Reading a nanobody interface on phosphopantetheine adenylyltransferase

Target, phosphopantetheine adenylyltransferase (possibly one domain of it): MKTVITYGTFDMFHIGHLKLLERAKELGDRLIVAVSSDELNKVKGKKVIIPYDQRAKIVESIKFVDMVIPEDNWEQKIKDVKDNNVDIFVMGDDWEGKFDFLKEHCEVVYLSRTKNVSTTQFKNSAESIIKLLEQMVKELE
Starting binder, a nanobody: DVQLQASGGGSVQAGGSLRLSCVASQNLDRFFALGWYRQVPGSQRERVALIIKEHPFYAGSVEGRFTISRDNAKNSIYLQMNNLKPEDSAVYYCRARNDSVYWGQGTQVTVSS

Here is the predicted structure of the unmutated complex.
Amino acid sequence: MKTVITYGTFDMFHIGHLKLLERAKELGDRLIVAVSSDELNKVKGKKVIIPYDQRAKIVESIKFVDMVIPEDNWEQKIKDVKDNNVDIFVMGDDWEGKFDFLKEHCEVVYLSRTKNVSTTQFKNSAESIIKLLEQMVKELE
Amino acid sequence: DVQLQASGGGSVQAGGSLRLSCVASQNLDRFFALGWYRQVPGSQRERVALIIKEHPFYAGSVEGRFTISRDNAKNSIYLQMNNLKPEDSAVYYCRARNDSVYWGQGTQVTVSS
């Protein structure tokens, strides 16, 4: 059994997230997804619309995902790889090279962005996009 | 007990092609990752191509020019190298991984301008 891990915030889950998870699962037999906690995102100064509990629950419900764990800090990646006997660490290629320090522990793979992923979001009507964004801003208040 | 024997290196002019071969002493299905690495003197080995199951991955510098493949019946992995550049000159090593890491001996590739 080969274990794959990937990390992400998965805020406002969309088809690009789903395709990444599907491709990551294809590399092995079990997929662990670490979802950034609200606390970690605050420390990083990253603005996140959907709370951790909801983001994690959505990801956990995806057919390709076998387990969800929280991501609370950077040092966790080495420990997660060791504790879960991870064989393959996967990130999107916008992170190319940034996690090469893990190559001492597992295979490190960067997945290219799937062409036209953003066009799925683009197919939404302008009215629908505006309503969604307005609703999310209200929820942040 | 795992042995990897690399071959197919040589000298070519820029724009030329070479095909590297690596024969494993065991069935390739025993390995979850198979790859080619290269090394220029004074530098660390760098990954050129990787195959996990049926999925190939390439370093950006060789993408579109190199193709990794495997033939399970011959216990072999290959690197087809097209449109070679002087920067591709290096010693090339095949690598196989399961719970341990196994390296082949190097094969020299030299590309003349």

The target is an enzyme of coenzyme A biosynthesis. Residues are numbered sequentially along each chain as shown, so the nanobody numbers do not follow an antibody scheme. Structures and binding changes alike are a computer model's predictions; nobody has measured them here.

The modelled site on the target mixes two kinds of surface. One is greasy: L27, I88, V109 and L111. The other is charged: E26, D29, D87 and E107 are acidic, while K2, R23 and K103 are basic. In the starting nanobody, F32 in CDR1 lies against K2, D87, I88 and E107, with A33 beside it on E107. In CDR2, I52 covers L27 and I88, H55 rests on L27, and F57 reaches L27, V109 and L111. K53, also in CDR2, touches L27, hydrogen-bonds to the backbone of G28 and forms a salt bridge with the target's D29. R95 and R97 in CDR3 both pair with E107, and R97 also contacts C106. The framework residue R47 pairs with E107 and hydrogen-bonds to the backbone of V108, though it sits near the like-charged K103.

Each mutant below is compared with the parent, meaning the best design so far. The starting nanobody is the first parent.

What happens with R30L/P56K, which swaps a charged CDR1 residue for a greasy one and gives CDR2 a new positive charge?
Result: The mutant is expected to be a much weaker binder, and the parent stays. Neither R30 nor P56 has a steady contact with the target in the parent, and the model finds no reliable placement for the mutant. The contacts therefore don't explain the loss, nor do they show which mutation matters more.

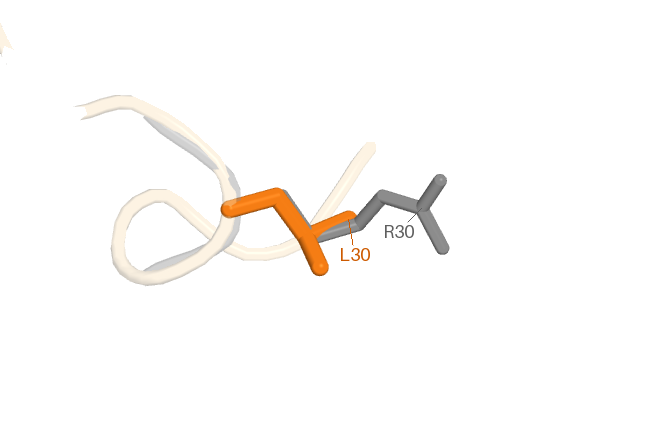
R30L in close-up, laid onto the parent's pose, with the old side chain gray and the new one orange; the target's residues are blue in these views, but none is close enough to be drawn here. Only one of the repeated predictions is pictured each time, with dashes for its possible hydrogen bonds; the text goes by what most predictions agree on, which may be fewer bonds.

Can the binder take three smaller or more polar side chains at once, as in F32H/A33G in CDR1 with F57V in CDR2?
Result: A much weaker binder is expected, so the parent is kept. F32 covers K2, D87, I88 and E107, A33 touches E107, and F57 lies on L27, V109 and L111. With all three changed, the model no longer settles on a docked arrangement. A likely reason is lost nonpolar surface, but the three mutations can't be told apart.

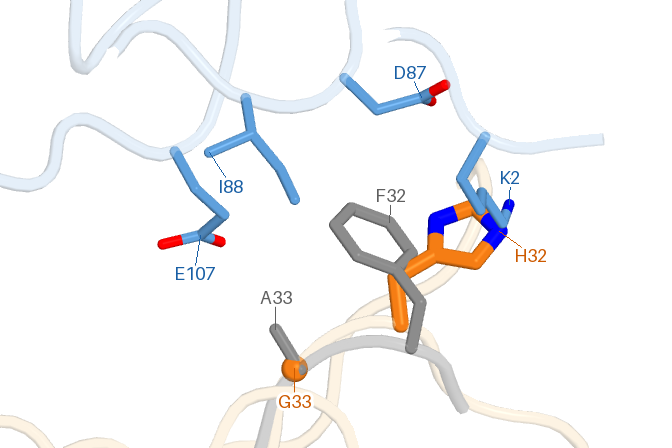
F32H and A33G laid onto the parent's pose, with the target's K2, D87, I88 and E107.

How does the nanobody fare with F32A/R95I, one mutation shrinking a CDR1 aromatic and the other removing a CDR3 charge?
Result: This mutant, too, is expected to be a much weaker binder, and it is not carried forward. In the parent, F32 spans K2, D87, I88 and E107, while R95 forms a salt bridge with E107. Alanine is far smaller than phenylalanine, and isoleucine cannot pair with an acid. Either loss could plausibly hurt; the model gives no trustworthy pose that would separate them.

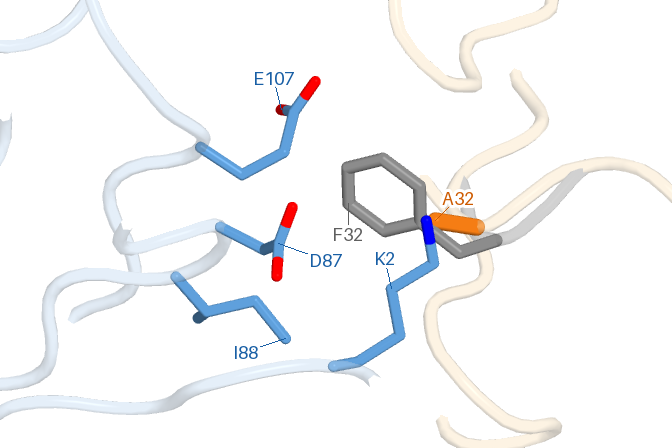
F32A laid onto the parent's pose, beside the target's K2, D87, I88 and E107.

What does H55K/R95N do, adding a charge in CDR2 while taking one away in CDR3?
Result: The prediction is a much weaker binder, and the parent remains in place. H55 rests on the greasy L27, and R95 pairs with E107. Asparagine has no charge to keep that salt bridge, which probably contributes. Lysine's charge may also sit poorly against L27, but the docked position is too uncertain to check.

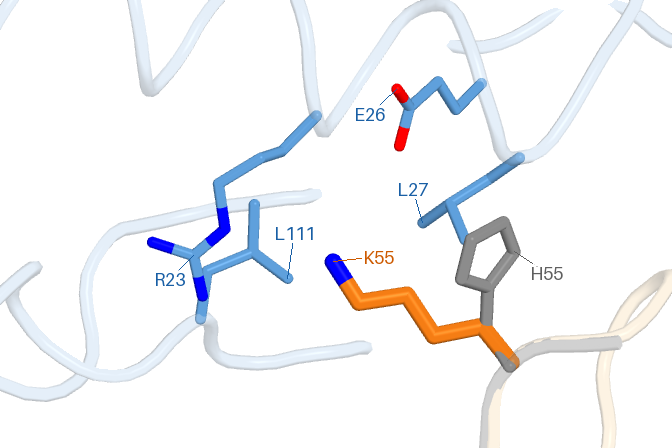
H55K laid onto the parent's pose, with the target's R23, E26, L27 and L111.

Would three CDR2 mutations, L50Y/K53Q/F57Y, suit the site?
Result: The mutant is expected to be a weaker binder, by a clear margin though not among the largest drops, and the parent stays. L50 only grazes E107 and V109. K53 does more: it touches L27, bonds to the backbone of G28 and pairs with the target's D29. F57 covers L27, V109 and L111. Glutamine is uncharged, so losing the pairing with D29 is one plausible cause, but without a dependable pose the blame can't be assigned.

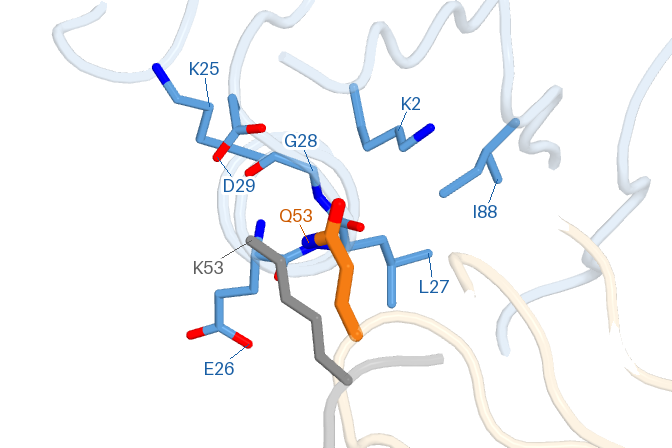
K53Q laid onto the parent's pose, with the target's K2, K25, E26, L27, G28, D29 and I88.

What if all the changes fall in CDR3, as in R95K/N98S/V101I?
Result: The mutant is expected to be a stronger binder and becomes the new parent. K95 keeps the salt bridge with E107 that R95 made, as its positive charge allows. Positions 98 and 101 have no steady target contact before or after. The listed contacts thus show what is preserved, not where the gain comes from.

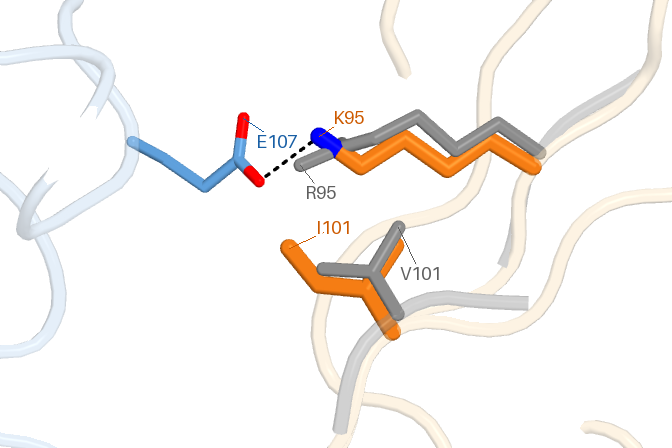
R95K and V101I, with the target's E107.

Now consider E54K/H55F, neighbors in CDR2: one reverses a charge, the other trades histidine for a larger, greasier ring. Does the pair help?
Result: Yes, a stronger binder is expected, and the mutant becomes the parent. H55 touches only L27, whereas F55 reaches both L27 and E26. More nonpolar surface against L27 is a reasonable explanation. Position 54 has no steady contact with either side chain, but since the two mutations come together, its share is unknown.

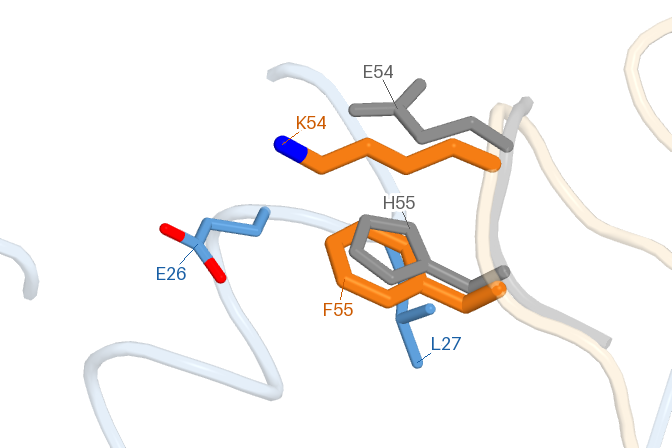
H55F and E54K, with the target's E26 and L27.

How much does the site depend on bulk, if F55A/F57G trims two CDR2 rings and S98V alters CDR3?
Result: The mutant is expected to be a much weaker binder, and the parent is retained. F55 lies on E26 and L27, and F57 on L27, V109 and L111; S98 just brushes K2. Alanine and glycine leave little to cover those greasy residues, which probably explains much of the loss. The model offers no firm pose for the mutant.

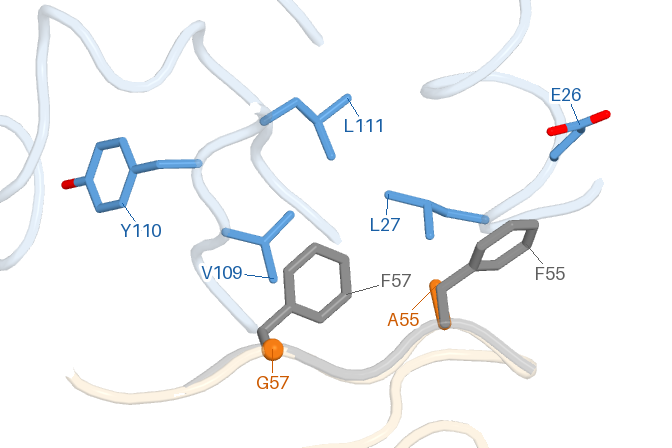
F57G and F55A laid onto the parent's pose, with the target's E26, L27, V109, Y110 and L111.

Does the interface accept I52K/F57V/K95Y, with a charge arriving at one CDR2 position, a smaller side chain at another, and a charge leaving CDR3?
Result: It is expected to be a much weaker binder, so the parent holds. I52 sits on L27 and I88, F57 on L27, V109 and L111, and K95 pairs with E107. Lysine at 52 puts charge where the parent has a greasy contact, and tyrosine at 95 can't replace the salt bridge. Both plausibly hurt, but the combination hides their separate effects.

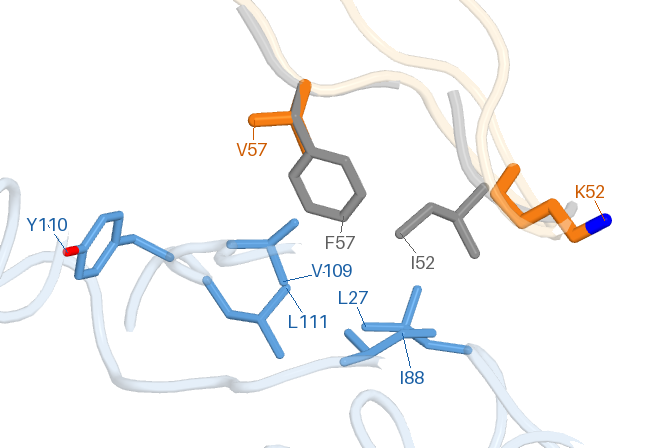
F57V and I52K laid onto the parent's pose, with the target's L27, I88, V109, Y110 and L111.

Is being greasy enough? F32L/I52V/F55I keeps all three side chains nonpolar but makes each smaller or takes away its ring.
Result: Again a much weaker binder is expected, and the parent is unchanged. F32 covers K2, D87, I88 and E107; I52 meets L27 and I88; F55 meets E26 and L27. The likely lesson is that size and ring shape count as well as greasiness, though no confident placement shows which contact fails first.

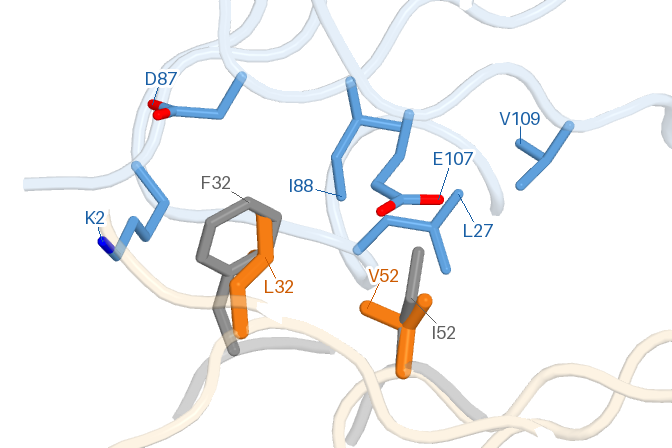
F32L and I52V, with the target's K2, L27, D87, I88, E107 and V109.

What about F32Y/I52P/F57Q, where F32Y keeps an aromatic ring and adds only a hydroxyl group?
Result: The mutant is expected to be a much weaker binder, and the parent stays. The affected contacts are those of F32 with K2, D87, I88 and E107, of I52 with L27 and I88, and of F57 with L27, V109 and L111. Polar glutamine is a poor match for that last, greasy group. Tyrosine at 32 may be less harmful than its partners; this mutant can't say.

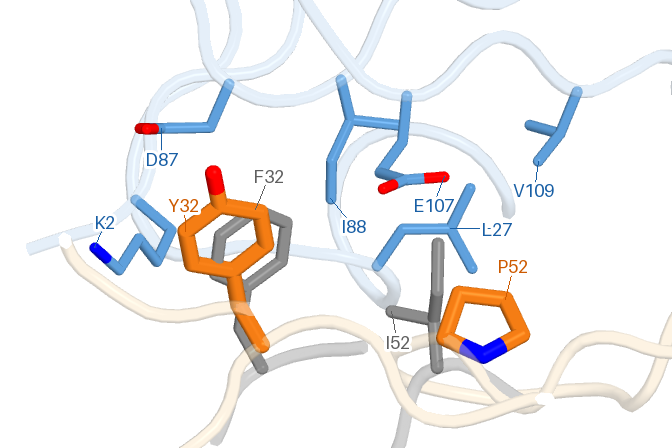
F32Y and I52P laid onto the parent's pose, with the target's K2, L27, D87, I88, E107 and V109.

What follows from F55H/K95R/S100N, which restores two starting residues and changes one more in CDR3?
Result: A weaker binder is expected, and the parent is kept. H55 still rests on L27 but loses E26, while R95 keeps the salt bridge with E107. Residue 100 has no steady contact either way. The smaller contact at 55 is the only loss listed for these positions, so it is the likeliest cause, not a proven one.

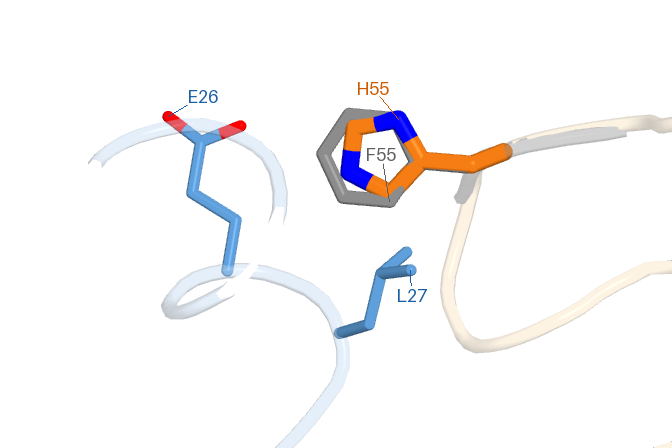
F55H, with the target's E26 and L27.

Do two charges matter in R30S/D99N, one in CDR1 and one in CDR3?
Result: Hardly, it seems: the mutant is expected to be about as strong a binder as the parent, which stays. D99 forms a salt bridge with K2 in the parent, and uncharged N99 only grazes it. Residue 30 has no steady contact before or after. The salt bridge with K2 therefore appears to add little, unless R30S offsets its loss.

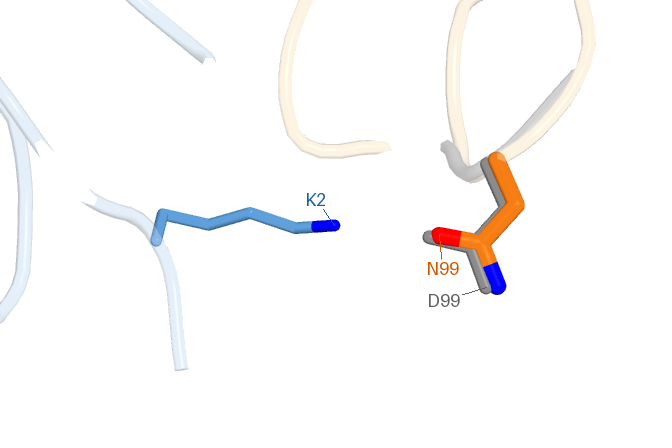
D99N, with the target's K2.

What changes when R30S is paired instead with S100P in CDR3?
Result: The mutant is expected to be a much weaker binder, and the parent remains. Neither position has a steady target contact, so contacts don't explain the drop. Because R30S also occurs in the near-neutral mutant before this one, suspicion falls on S100P. Proline is unusually rigid and may disturb the loop, but that is an inference.

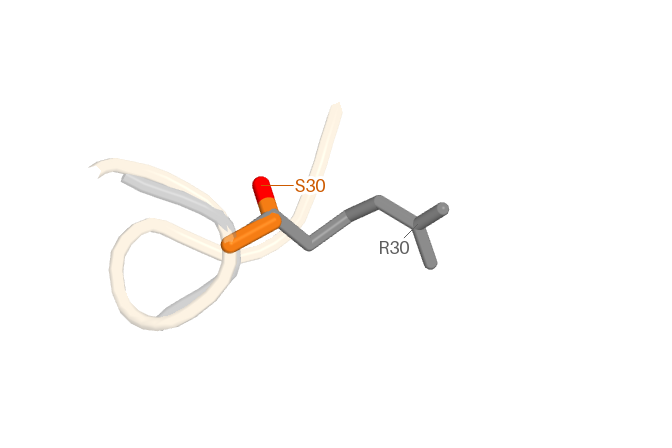
R30S laid onto the parent's pose; no target residue is close enough to be drawn.

Can L50N/D99E be tolerated, with a polar residue in CDR2 and a longer acid in CDR3?
Result: A much weaker binder is expected, and the parent is not replaced. L50 lightly touches E107 and V109, and D99 pairs with K2. Glutamate keeps the negative charge, so polar asparagine in place of greasy leucine is the more natural suspect. The model's uncertain pose leaves this open.

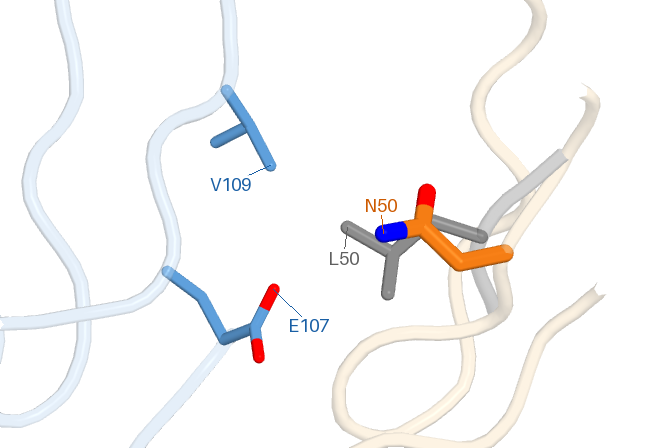
L50N laid onto the parent's pose, with the target's E107 and V109.

Finally, what does D29E/P56R do, lengthening an acid in CDR1 and adding a positive charge in CDR2?
Result: The mutant is expected to be a stronger binder and becomes the parent. Neither mutated residue gains a steady contact of its own. The changes appear nearby: K53 pairs with the target's D29 and gives up a hydrogen bond to the backbone of E26, K54 pairs with E26, and F55 also reaches R23. How the two mutations lead to this is not clear from the contacts.

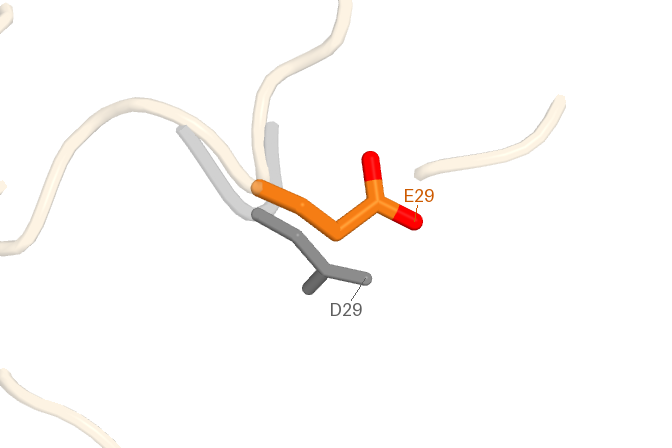
D29E in the binder; no target residue is close enough to be drawn.

That last mutant is the best design overall, and it is expected to be a much stronger binder than the starting nanobody. It carries D29E, E54K, H55F, P56R, R95K, N98S and V101I.
Final binder: DVQLQASGGGSVQAGGSLRLSCVASQNLERFFALGWYRQVPGSQRERVALIIKKFRFYAGSVEGRFTISRDNAKNSIYLQMNNLKPEDSAVYYCKARSDSIYWGQGTQVTVSS

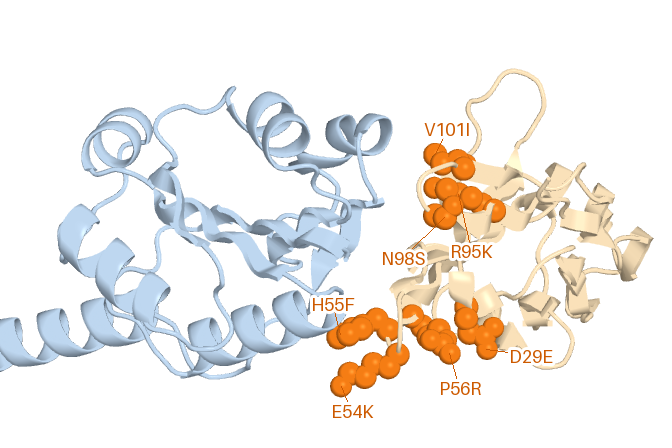
The whole final complex, with the target pale blue, the binder pale orange, and the side chains that differ from the start shown as orange spheres.

What does this target want from a binder? The predictions favor a greasy CDR2 face against L27, I88, V109 and L111. Position 55 favors phenylalanine: the mutants with lysine, alanine, isoleucine or histidine there are all predicted to be weaker than their parents. Position 57 also favors phenylalanine, since valine, tyrosine, glycine and glutamine all appear in weaker mutants. Isoleucine is the safe choice at 52, where lysine, valine and proline fare no better. In CDR1, F32 is best kept; histidine, alanine, leucine and tyrosine all occur in much weaker mutants. Most of these changes came in groups, so the pattern is more secure than any single verdict.

The acidic residues call for positive charge. Position 95 should carry lysine or arginine to pair with E107, because every mutant with an uncharged residue there is predicted to be much weaker. R47 and R97 also pair with E107 but were never varied, so keeping them is simply prudent. K53 suits the target's D29, and K54 suits E26 in the final model. The salt bridge from D99 to K2 looks dispensable.

Avoid trimming the aromatic residues, placing charge or polarity against the greasy patch, and removing the positive charge at 95. Be wary of proline at position 100. Residues without direct contacts deserve care too: some of the predicted gains and losses involve them, and the contacts alone do not explain why.